Antibody variants against the Plexin-B3 IPT/TIG domain

Target, the IPT/TIG domain of human Plexin-B3: PSIDAVEPLTGPPEGGLALTILGSNLGRAFADVQYAVSVASRPCNPEPSLYRTSARIVCVTSPAPNGTTGPVRVAIKSQPPGISSQHFTYQ

Starting antibody Fv (heavy chain H: and light chain L:, each numbered sequentially): VH: EVQLVQSGAEVKKPGSSVKVSCKASGGSIRYDFISWVRQAPGQGLEWMGGILPLLDEANYAQKFQGRVTITADESTSTAYMELSSLRSEDTAVYYCARISLKLDEPPEDKVSWGQGTLVTVSS VL: NFMLTQPHSVSESPGKTVTISCTRSSGSIYDGSIYWYQQRPGSAPTTVIYRNSERPSGVPDRFSGSIDSSSNSASLTISGLKTEDEADYYCQSFEIALLVIVFGGGTKLTVL

The two are predicted to dock like this:
């Protein structure tokens, strides 16, 4: 997987934010990505109705302490993970 | 620096169509959300719709659904907006605008606006 | 569908601080990223804030953007107000997951 865009790059500590990930090789079916996404080492839960094969994952952020920061990571079975070049920050 | 250059002003009769172009310089439009926004005289900004060429997905404001078509040609870095069944109330300046979704886009290139295209609809 | 409501006009003296609000009618203000545009008569809009609080190069740091979840709103704050700041200001929400943009109605800022 390759991550080319992440929007937004900040969100509330209580989670529940829809995060959009655009790129390439982001799975061939929703089942490939259902548990593959993390944001600052916290789960980000993909929405099946907004998944577009290979190109787009939309996931809902989990809660994290205020100030938590880290990359978006897409780890699909048996492939090197995609890691975003910029960090997401809970604030 | 990414610049958006739009096609020239047009005068149209009611019932006809207009197609406005928006050419981006300085890079690919693949990861740009390209919007069309109009402004009638003395009025605010009104979003008509936009396209994300990466996904070949367009979305339109409900008011314009069925009358507007937005397309993009990545090979020429050009977006188009076509508005049909023109009425006098469609007289406005039509802007294209882009929001870059690329993570590495410089801050000065995150958002760009075209110069605007005046479309006058009169009998 | 939701609306973004801005005051129709605000005015303030040079050197003072003004805040322009942008209130979302339904859903959360966090669902979209907030952009602020400045427009002078006869000109295309220019961007003063992107992604809630970020400034493009060349925009002075006296322009700031913020989000307030309790009031479900965004704000543009302009400190050290100058006569050149007199313009119309629009907020915009961009909900990328749905490819939807909503504009506020605009605010005329007068510097007296």
């Amino acid at each position: 997987p390759s991550i080319d865009a992440v929007e937004p790059l900040t969100g509330p500590p209580e989670g529940g934010l829809a995060l959009t990930i655009l790129g390439s090789n982001l799975g061939r079916a929703f089942a490939d990505v259902q548990y593959a996404v993390s944001v600052a080492s916290r789960p980000c839960n993909p929405e099946p109705s907004l998944y577009r094969t290979s190109a787009r994952i939309v996931c809902v952020t989990s809660p994290a302490p205020n100030g938590t920061t880290g990359p978006v990571r897409v780890a699909i079975k048996s492939q090197p993970p995609g890691i975003s070049s910029q960090h997401f920050t809970y604030q | 620096e990414v610049q958006l250059v739009q096609s020239g002003a047009e005068v149209k009769k009611p019932g006809s169509s207009v197609k406005v172009s928006c050419k981006a310089s300085g890079g690919s439009i693949r990861y740009d959300f390209i919007s069309w926004v109009r402004q009638a005289p003395g009025q605010g900004l009104e979003w008509m719709g936009g396209i994300l060429p990466l996904l070949d997905e367009a979305n339109y404001a409900q008011k314009f659904q069925g009358r507007v078509t937005i397309t993009a040609d990545e090979s020429t870095s050009t977006a188009y907006m076509e508005l049909s069944s023109l009425r006098s109330e469609d007289t406005a300046v039509y802007y294209c605008a882009r929001i870059s979704l690329k993570l590495d886009e410089p801050p000065e290139d995150k958002v760009s606006w075209g110069q605007g295209t005046l479309v006058t609809v009169s009998s | 569908n939701f609306m973004l409501t801005q005051p129709h006009s605000v005015s303030e003296s040079p050197g003072k601080t003004v805040t322009i609000s942008c209130t979302r009618s339904s859903g959360s203000i966090y669902d979209g990223s907030i952009y602020w545009y400045q427009q002078r008569p006869g000109s295309a809009p220019t961007t003063v804030i992107y992604r809630n609080s970020e400034r493009p190069s060349g925009v002075p740091d006296r322009f700031s953007g913020s989000i307030d979840s309790s009031s479900n709103s965004a704000s543009l704050t302009i400190s050290g107000l100058k006569t050149e700041d007199e313009a119309d200001y629009y907020c915009q929400s961009f909900e990328i997951a749905l490819l939807v943009i909503v504009f506020g109605g605009g605010t005329k800022l007068t510097v007296l």

All structures and binding effects described here are computed, not measured.

What happens on mutating H:tyrosine 31 to histidine, H:aspartate 56 to glutamate and H:serine 100 to tyrosine, one in each heavy-chain CDR?

Prediction: Modelled binding is essentially unchanged, and the start remains the running best. Histidine preserves tyrosine's hydrogen bond and packing with target Asp4. The other two positions make no lasting target contact.

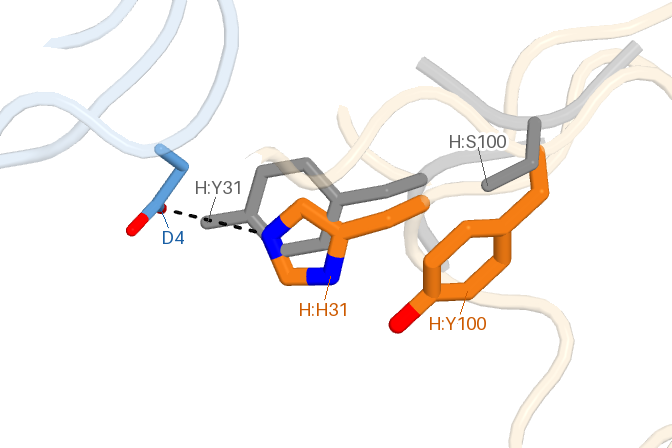
H:tyrosine 31 to histidine and H:serine 100 to tyrosine with target Asp4, showing old side chains in gray, new in orange and the target in blue. These views use one predicted model apiece and draw its polar contacts as dashes; the discussion ignores those that don't recur across predictions.

How does H:leucine 103 to histidine (CDR-H3) fare with L:asparagine 52 to tyrosine (CDR-L2)?

Prediction: The modelled interaction gets weaker. H:Leu103 lies against target Asp4, Ala5, Val6, Leu9 and Ser84 and pairs backbones with Asp4, whereas histidine engages only target Gln86. That loss probably outweighs L:Tyr52's new packing against target Thr10.

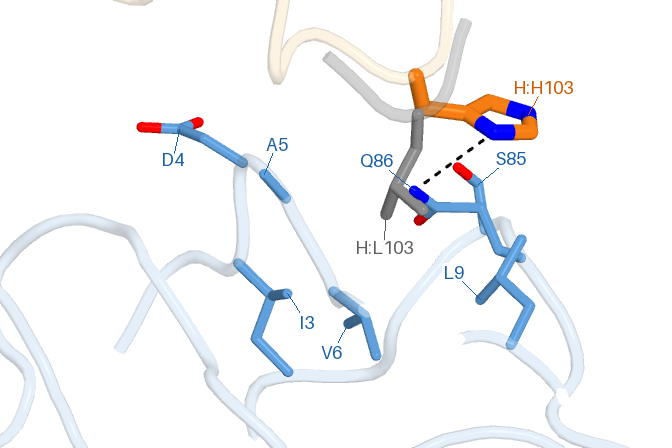
H:leucine 103 to histidine, with target Asp4, Val6 and Gln86.

What about H:tyrosine 31 to phenylalanine, H:leucine 103 to serine and, in CDR-L1, L:tyrosine 30 to arginine?

Prediction: The mutations are predicted to be tolerated, but are not kept. Serine gives up leucine's packing yet retains the backbone pairing with target Asp4, and H:Phe31 still rests against that residue. L:Arg30 trades contact with target Pro12 for a hydrogen bond to the Gln91 backbone.

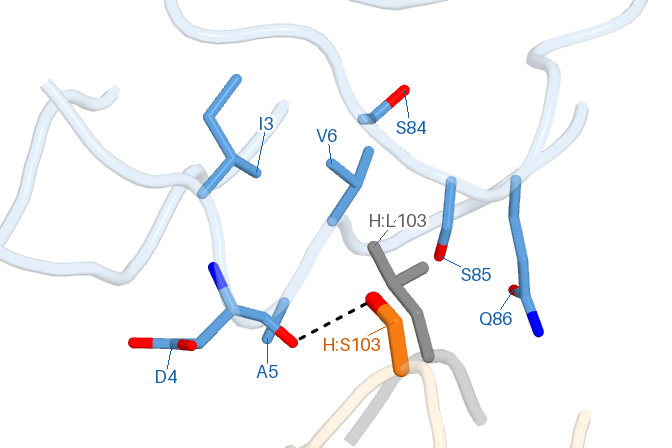
H:leucine 103 to serine, with target Asp4 and Gln86.

What follows from L:tyrosine 30 to glycine alone?

Prediction: Computed binding is much stronger, making this mutant the running best. Packing against target Pro12 disappears, but H:Tyr31 reaches target Leu22, L:Phe94 meets target Glu7, and L:Arg51 hydrogen-bonds to the target Val6 backbone. Glycine's small size or flexibility may let the surrounding loops settle closer.

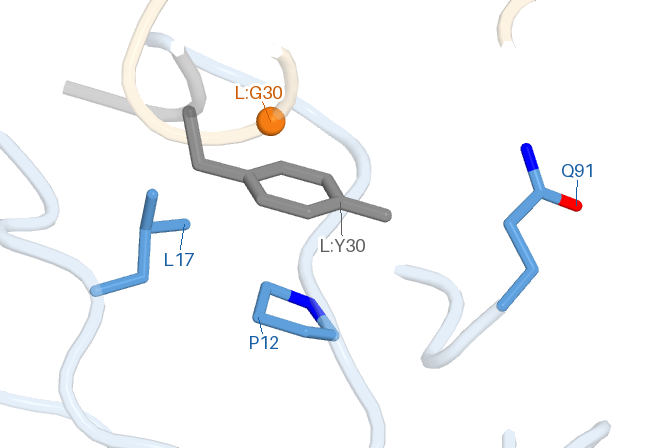
L:tyrosine 30 to glycine, with target Pro12 and Leu17.

What is the effect of H:leucine 101 to threonine (CDR-H3) with L:arginine 51 to lysine (CDR-L2)?

Prediction: Expected binding is far weaker, and no reliable complex emerges. H:Leu101 normally covers target Glu7 and Leu22, while L:Arg51 forms a salt bridge with target Glu7 and touches Val6 and Leu9. Threonine offers less hydrophobic surface and lysine fewer hydrogen-bonding options, so either could be responsible.

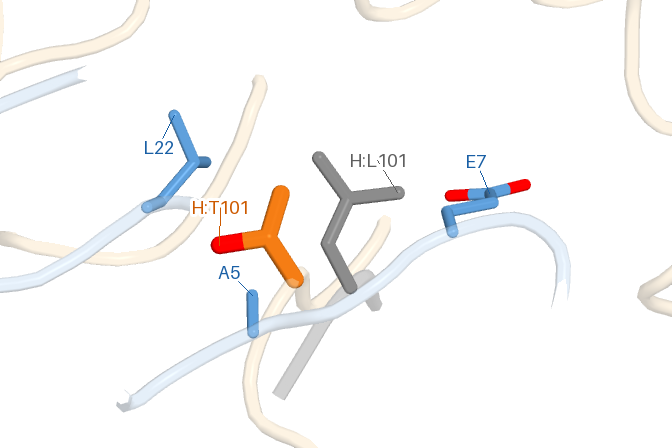
H:leucine 101 to threonine, with target Glu7 and Leu22.

How does H:lysine 102 to leucine, in CDR-H3, fare?

Prediction: It is predicted to be very damaging. Lysine only grazes target Asp4, and leucine packs against it, but target Glu7 loses contact with both H:Leu101 and L:Ser33. Those losses may outweigh the contacts gained.

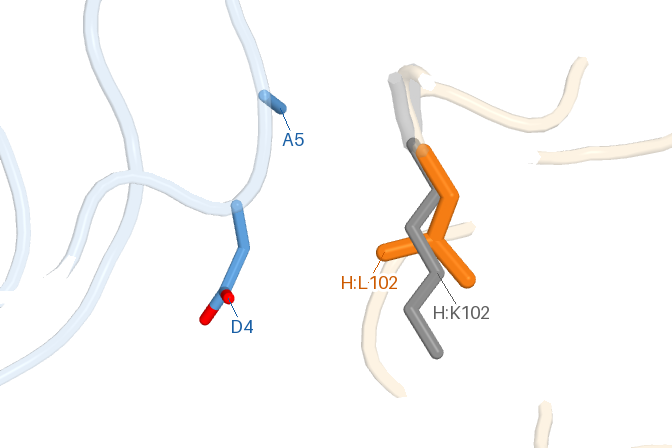
H:lysine 102 to leucine, with target Asp4 and Ala5.

What comes of H:glutamate 57 to methionine (CDR-H2), L:serine 33 to threonine (CDR-L1) and L:isoleucine 96 to leucine (CDR-L3)?

Prediction: This mutant is expected to be a much weaker binder. Neutral methionine cannot reproduce glutamate's salt bridges to target Arg52 and Arg56, while both light-chain positions keep their contacts. The missing charge is a plausible cause, though it is not isolated.

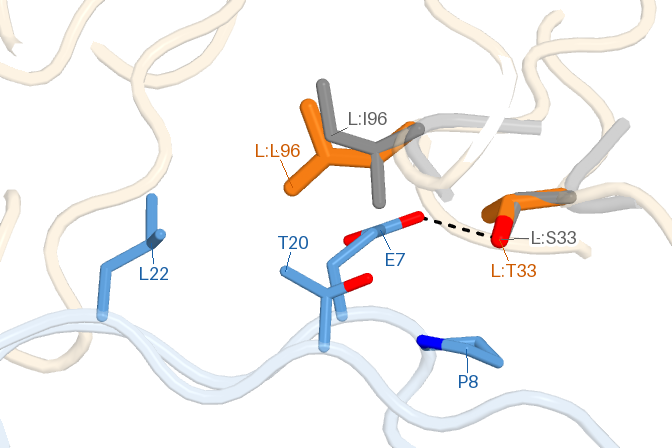
L:isoleucine 96 to leucine and L:serine 33 to threonine, with target Glu7 and Thr20.

What about H:leucine 103 to methionine with L:glycine 30 to leucine?

Prediction: Modelled binding is sharply reduced. Methionine keeps some packing but loses the backbone pairing with target Asp4. L:Leu30 adds little contact, and the links to target Leu22 and Val6 that accompanied glycine vanish. Both mutations may contribute.

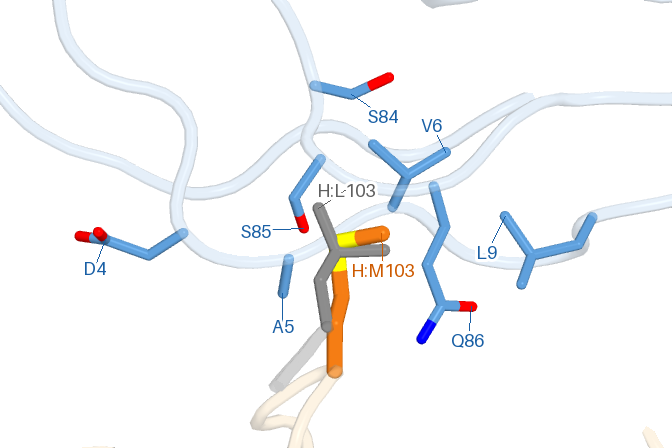
H:leucine 103 to methionine, with target Asp4, Val6 and Gln86.

What happens with H:leucine 101 to asparagine, L:tyrosine 35 to lysine (CDR-L1) and L:isoleucine 96 to tyrosine?

Prediction: The modelled interaction gets far weaker, and the antibody's placement becomes uncertain. All three original residues border target Glu7, so changing polarity, charge and bulk together may disrupt the fit there.

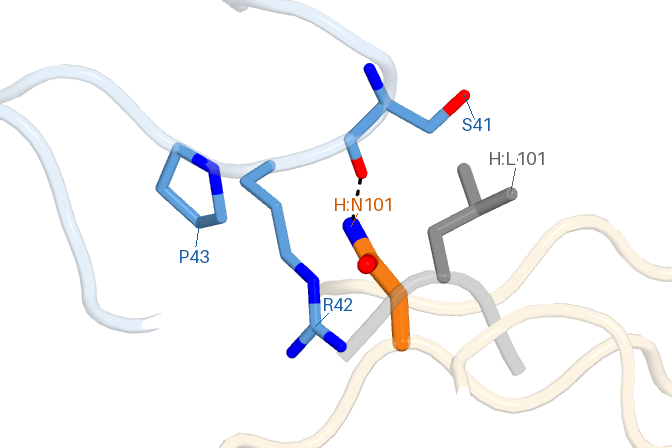
H:leucine 101 to asparagine, with the old binder overlaid on the new pose and target Ser41, Arg42 and Pro43 drawn.

What does L:serine 33 to threonine do alone?

Prediction: Computed binding is much weaker. The hydrogen bond to target Glu7 goes, as does H:Leu101's packing there and H:Glu57's salt bridge to target Arg56. Threonine's branched shape may fit poorly, although it keeps the hydrogen bond in the earlier triple mutant.

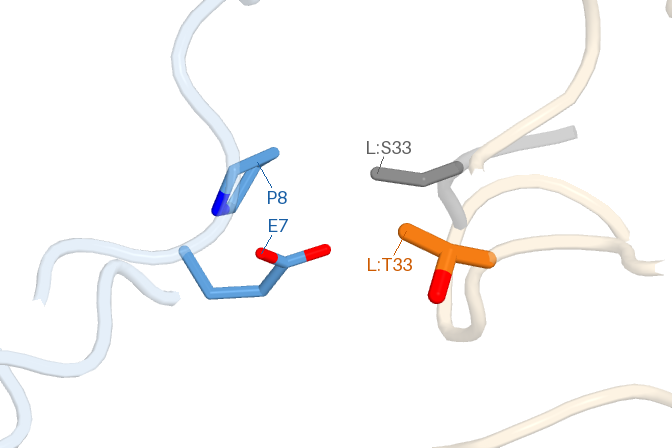
L:serine 33 to threonine, with target Glu7 and Pro8.

How does H:tyrosine 31 to phenylalanine fare with L:aspartate 31 to tyrosine (CDR-L1)?

Prediction: The pair is predicted to be advantageous and becomes the running best. Where aspartate hardly reaches the target, L:Tyr31 spreads across target Pro12, Gly16 and Leu17 and hydrogen-bonds to the Gly15 backbone. H:Phe31 keeps its packing but drops the hydrogen bond to target Asp4. An aromatic ring plausibly suits that uncharged patch around Pro12, though neither mutation is tested alone.

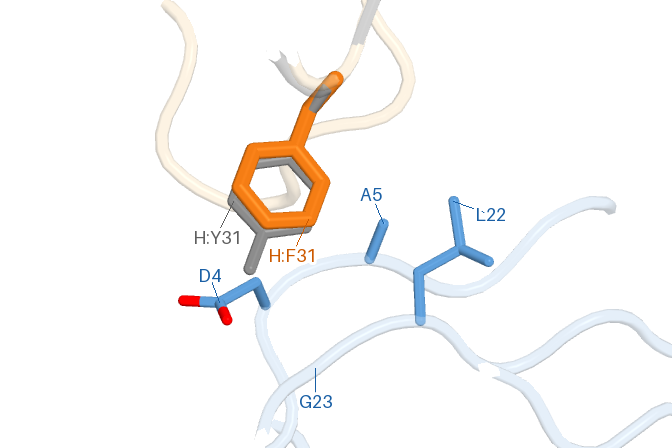
H:tyrosine 31 to phenylalanine, with target Asp4 and Leu22.

What follows from H:glutamate 57 to tyrosine with L:tyrosine 31 to tryptophan?

Prediction: Expected binding is greatly reduced, with no dependable structure to inspect. Tyrosine cannot form salt bridges with target Arg52 and Arg56, and tryptophan may be too bulky beside target Pro12.

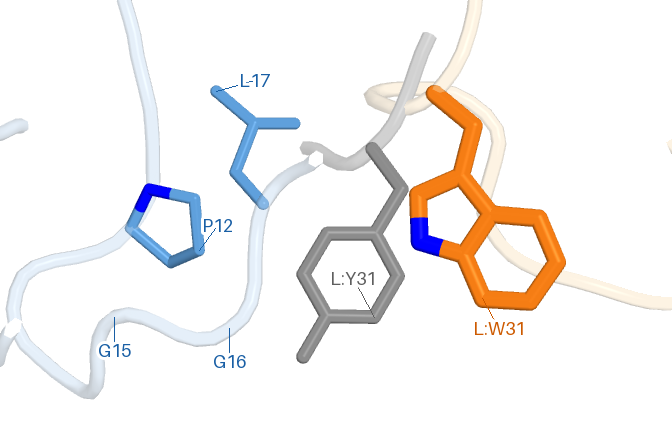
L:tyrosine 31 to tryptophan, with target Pro12, Gly15, Gly16 and Leu17.

What about H:phenylalanine 31 to isoleucine?

Prediction: Modelled binding is about the same, so phenylalanine stays. Isoleucine touches target Asp4 but not Leu22, which H:Leu52 now contacts, perhaps in compensation.

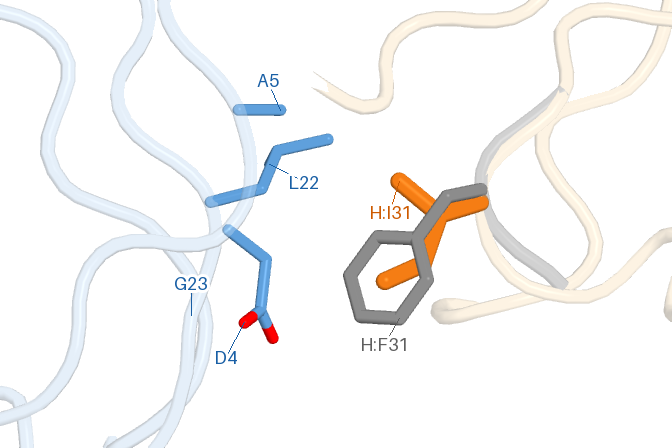
H:phenylalanine 31 to isoleucine, with target Asp4 and Leu22.

What comes of H:leucine 103 to glutamate, L:tyrosine 31 to aspartate and L:phenylalanine 94 to leucine (CDR-L3)?

Prediction: The combination is predicted to be tolerated, and the running best stands. Both light-chain positions lose packing. Glutamate preserves the backbone pairing with target Asp4 and forms hydrogen bonds to target Ser85 and Gln86, which may offset the losses.

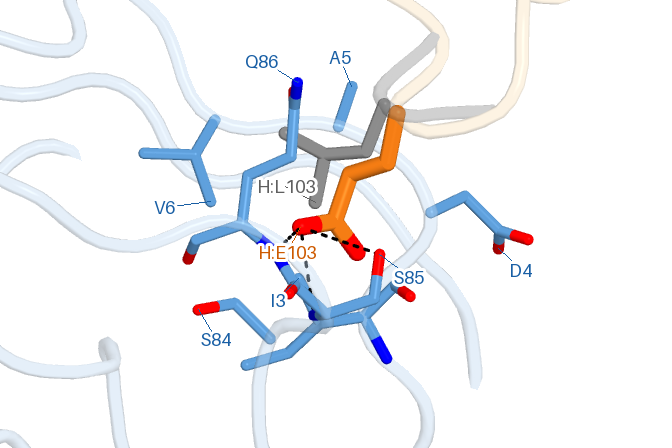
H:leucine 103 to glutamate, with target Asp4, Ser85 and Gln86.

What happens with H:lysine 102 to tyrosine, L:serine 33 to lysine and L:isoleucine 96 to tyrosine?

Prediction: A far weaker binder is expected, with no trustworthy bound arrangement. Larger side chains may crowd the site where L:Ser33 hydrogen-bonds to target Glu7 and L:Ile96 fits against target Glu7 and Thr20.

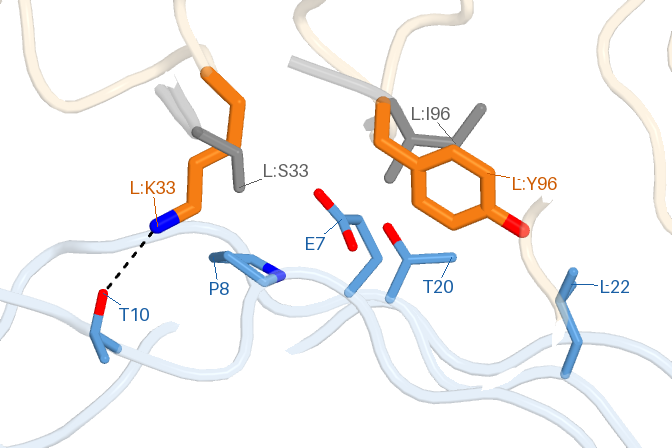
L:isoleucine 96 to tyrosine and L:serine 33 to lysine, with target Glu7 and Thr20.

What does L:asparagine 52 to arginine do?

Prediction: Computed binding is effectively unchanged, and asparagine stays. Either polar side chain hydrogen-bonds to target Thr10.

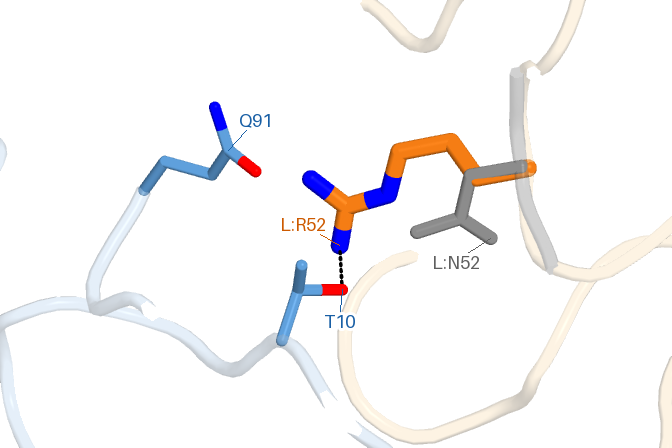
L:asparagine 52 to arginine, with target Thr10 and Gln91.

How do H:lysine 102 to leucine, H:aspartate 109 to asparagine (CDR-H3) and L:phenylalanine 94 to leucine fare together?

Prediction: Modelled binding is slightly improved, and all three enter the running best. H:Leu102 packs against target Asp4, L:Leu94 maintains contact with target Glu7, and the L:Ala97 backbone gains a hydrogen bond to target Thr20. H:Asn109 makes no lasting target contact. Unlike in the earlier H:Leu102 mutant, target Glu7 keeps its partners, suggesting that this leucine's effect depends on the surrounding sequence.

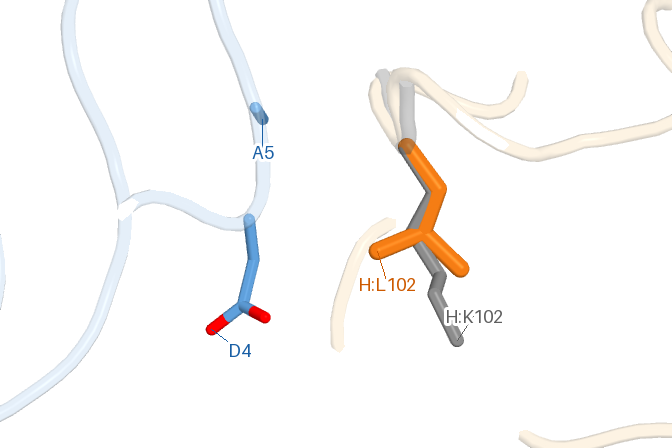
H:lysine 102 to leucine, with target Asp4 and Ala5.

What about L:asparagine 52 to leucine?

Prediction: It is predicted to be tolerated, but is not kept. Leucine cannot hydrogen-bond to target Thr10, and L:Arg51 loses its bond to target Val6, so neither link appears essential.

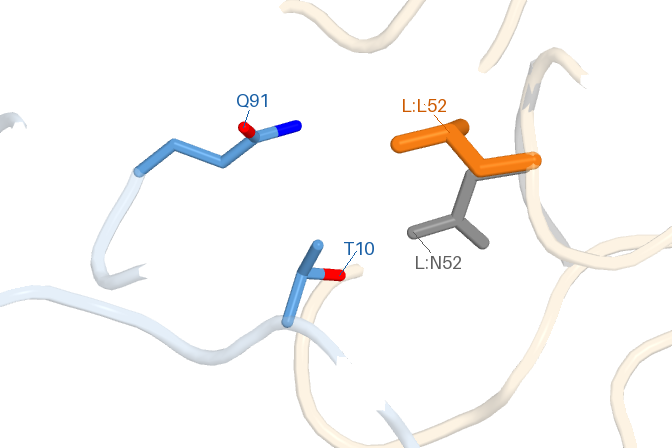
L:asparagine 52 to leucine, with target Thr10 and Gln91.

What is the effect of L:serine 33 to tyrosine?

Prediction: The modelled interaction gets slightly weaker. Tyrosine gives up the hydrogen bond to target Glu7, but lies along target Glu7, Pro8 and Leu9 and bonds to the Leu9 backbone. H:Leu103 also loses some packing. The new contacts may explain why tyrosine costs less than the smaller threonine.

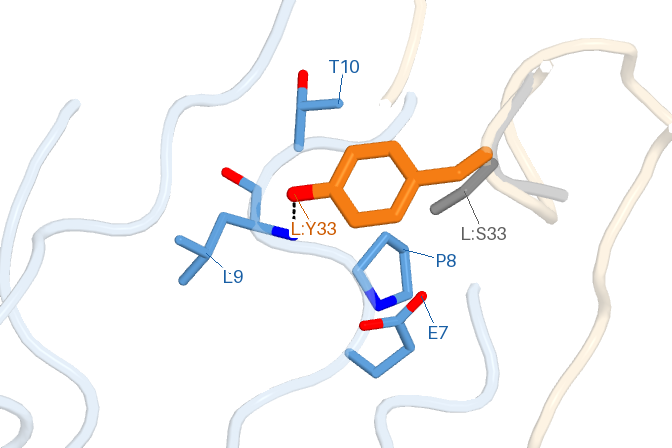
L:serine 33 to tyrosine, with target Glu7, Pro8 and Leu9.

The best design overall differs from the start at H:Phe31, H:Leu102, H:Asn109, L:Gly30, L:Tyr31 and L:Leu94. Its interface is confidently modelled, and its predicted binding is much stronger.

Final sequence: VH: EVQLVQSGAEVKKPGSSVKVSCKASGGSIRFDFISWVRQAPGQGLEWMGGILPLLDEANYAQKFQGRVTITADESTSTAYMELSSLRSEDTAVYYCARISLLLDEPPENKVSWGQGTLVTVSS VL: NFMLTQPHSVSESPGKTVTISCTRSSGSIGYGSIYWYQQRPGSAPTTVIYRNSERPSGVPDRFSGSIDSSSNSASLTISGLKTEDEADYYCQSLEIALLVIVFGGGTKLTVL

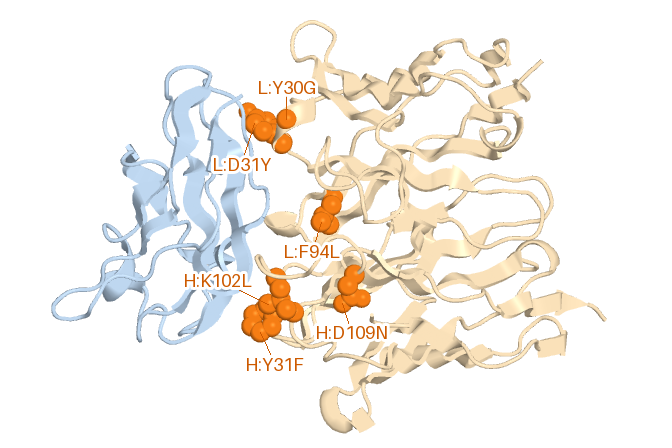
The final complex, with the target pale blue, the binder pale orange and side chains that differ from the start as orange spheres.

Against this target, the predictions favor surrounding target Glu7 with a salt bridge from L:Arg51, a hydrogen bond from L:Ser33 and hydrophobic packing from H:Leu101, L:Leu94 and L:Ile96. They also favor backbone pairing between H:103 and target Asp4, which leucine, serine and glutamate all preserve, and an acidic H:57 facing target Arg52 and Arg56. In CDR-L1 they prefer glycine at L:30, the clearest single gain, with tyrosine at L:31 covering the target Pro12 patch. H:31 and L:52 accept varied side chains.

The predictions argue against threonine at L:33 and against assuming that leucine at H:102 suits every background. With less certainty, because these mutations come only in combinations, they also disfavor polar residues at H:101, histidine or methionine at H:103, a neutral H:57, tryptophan at L:31, lysine at L:51 and tyrosine at L:96.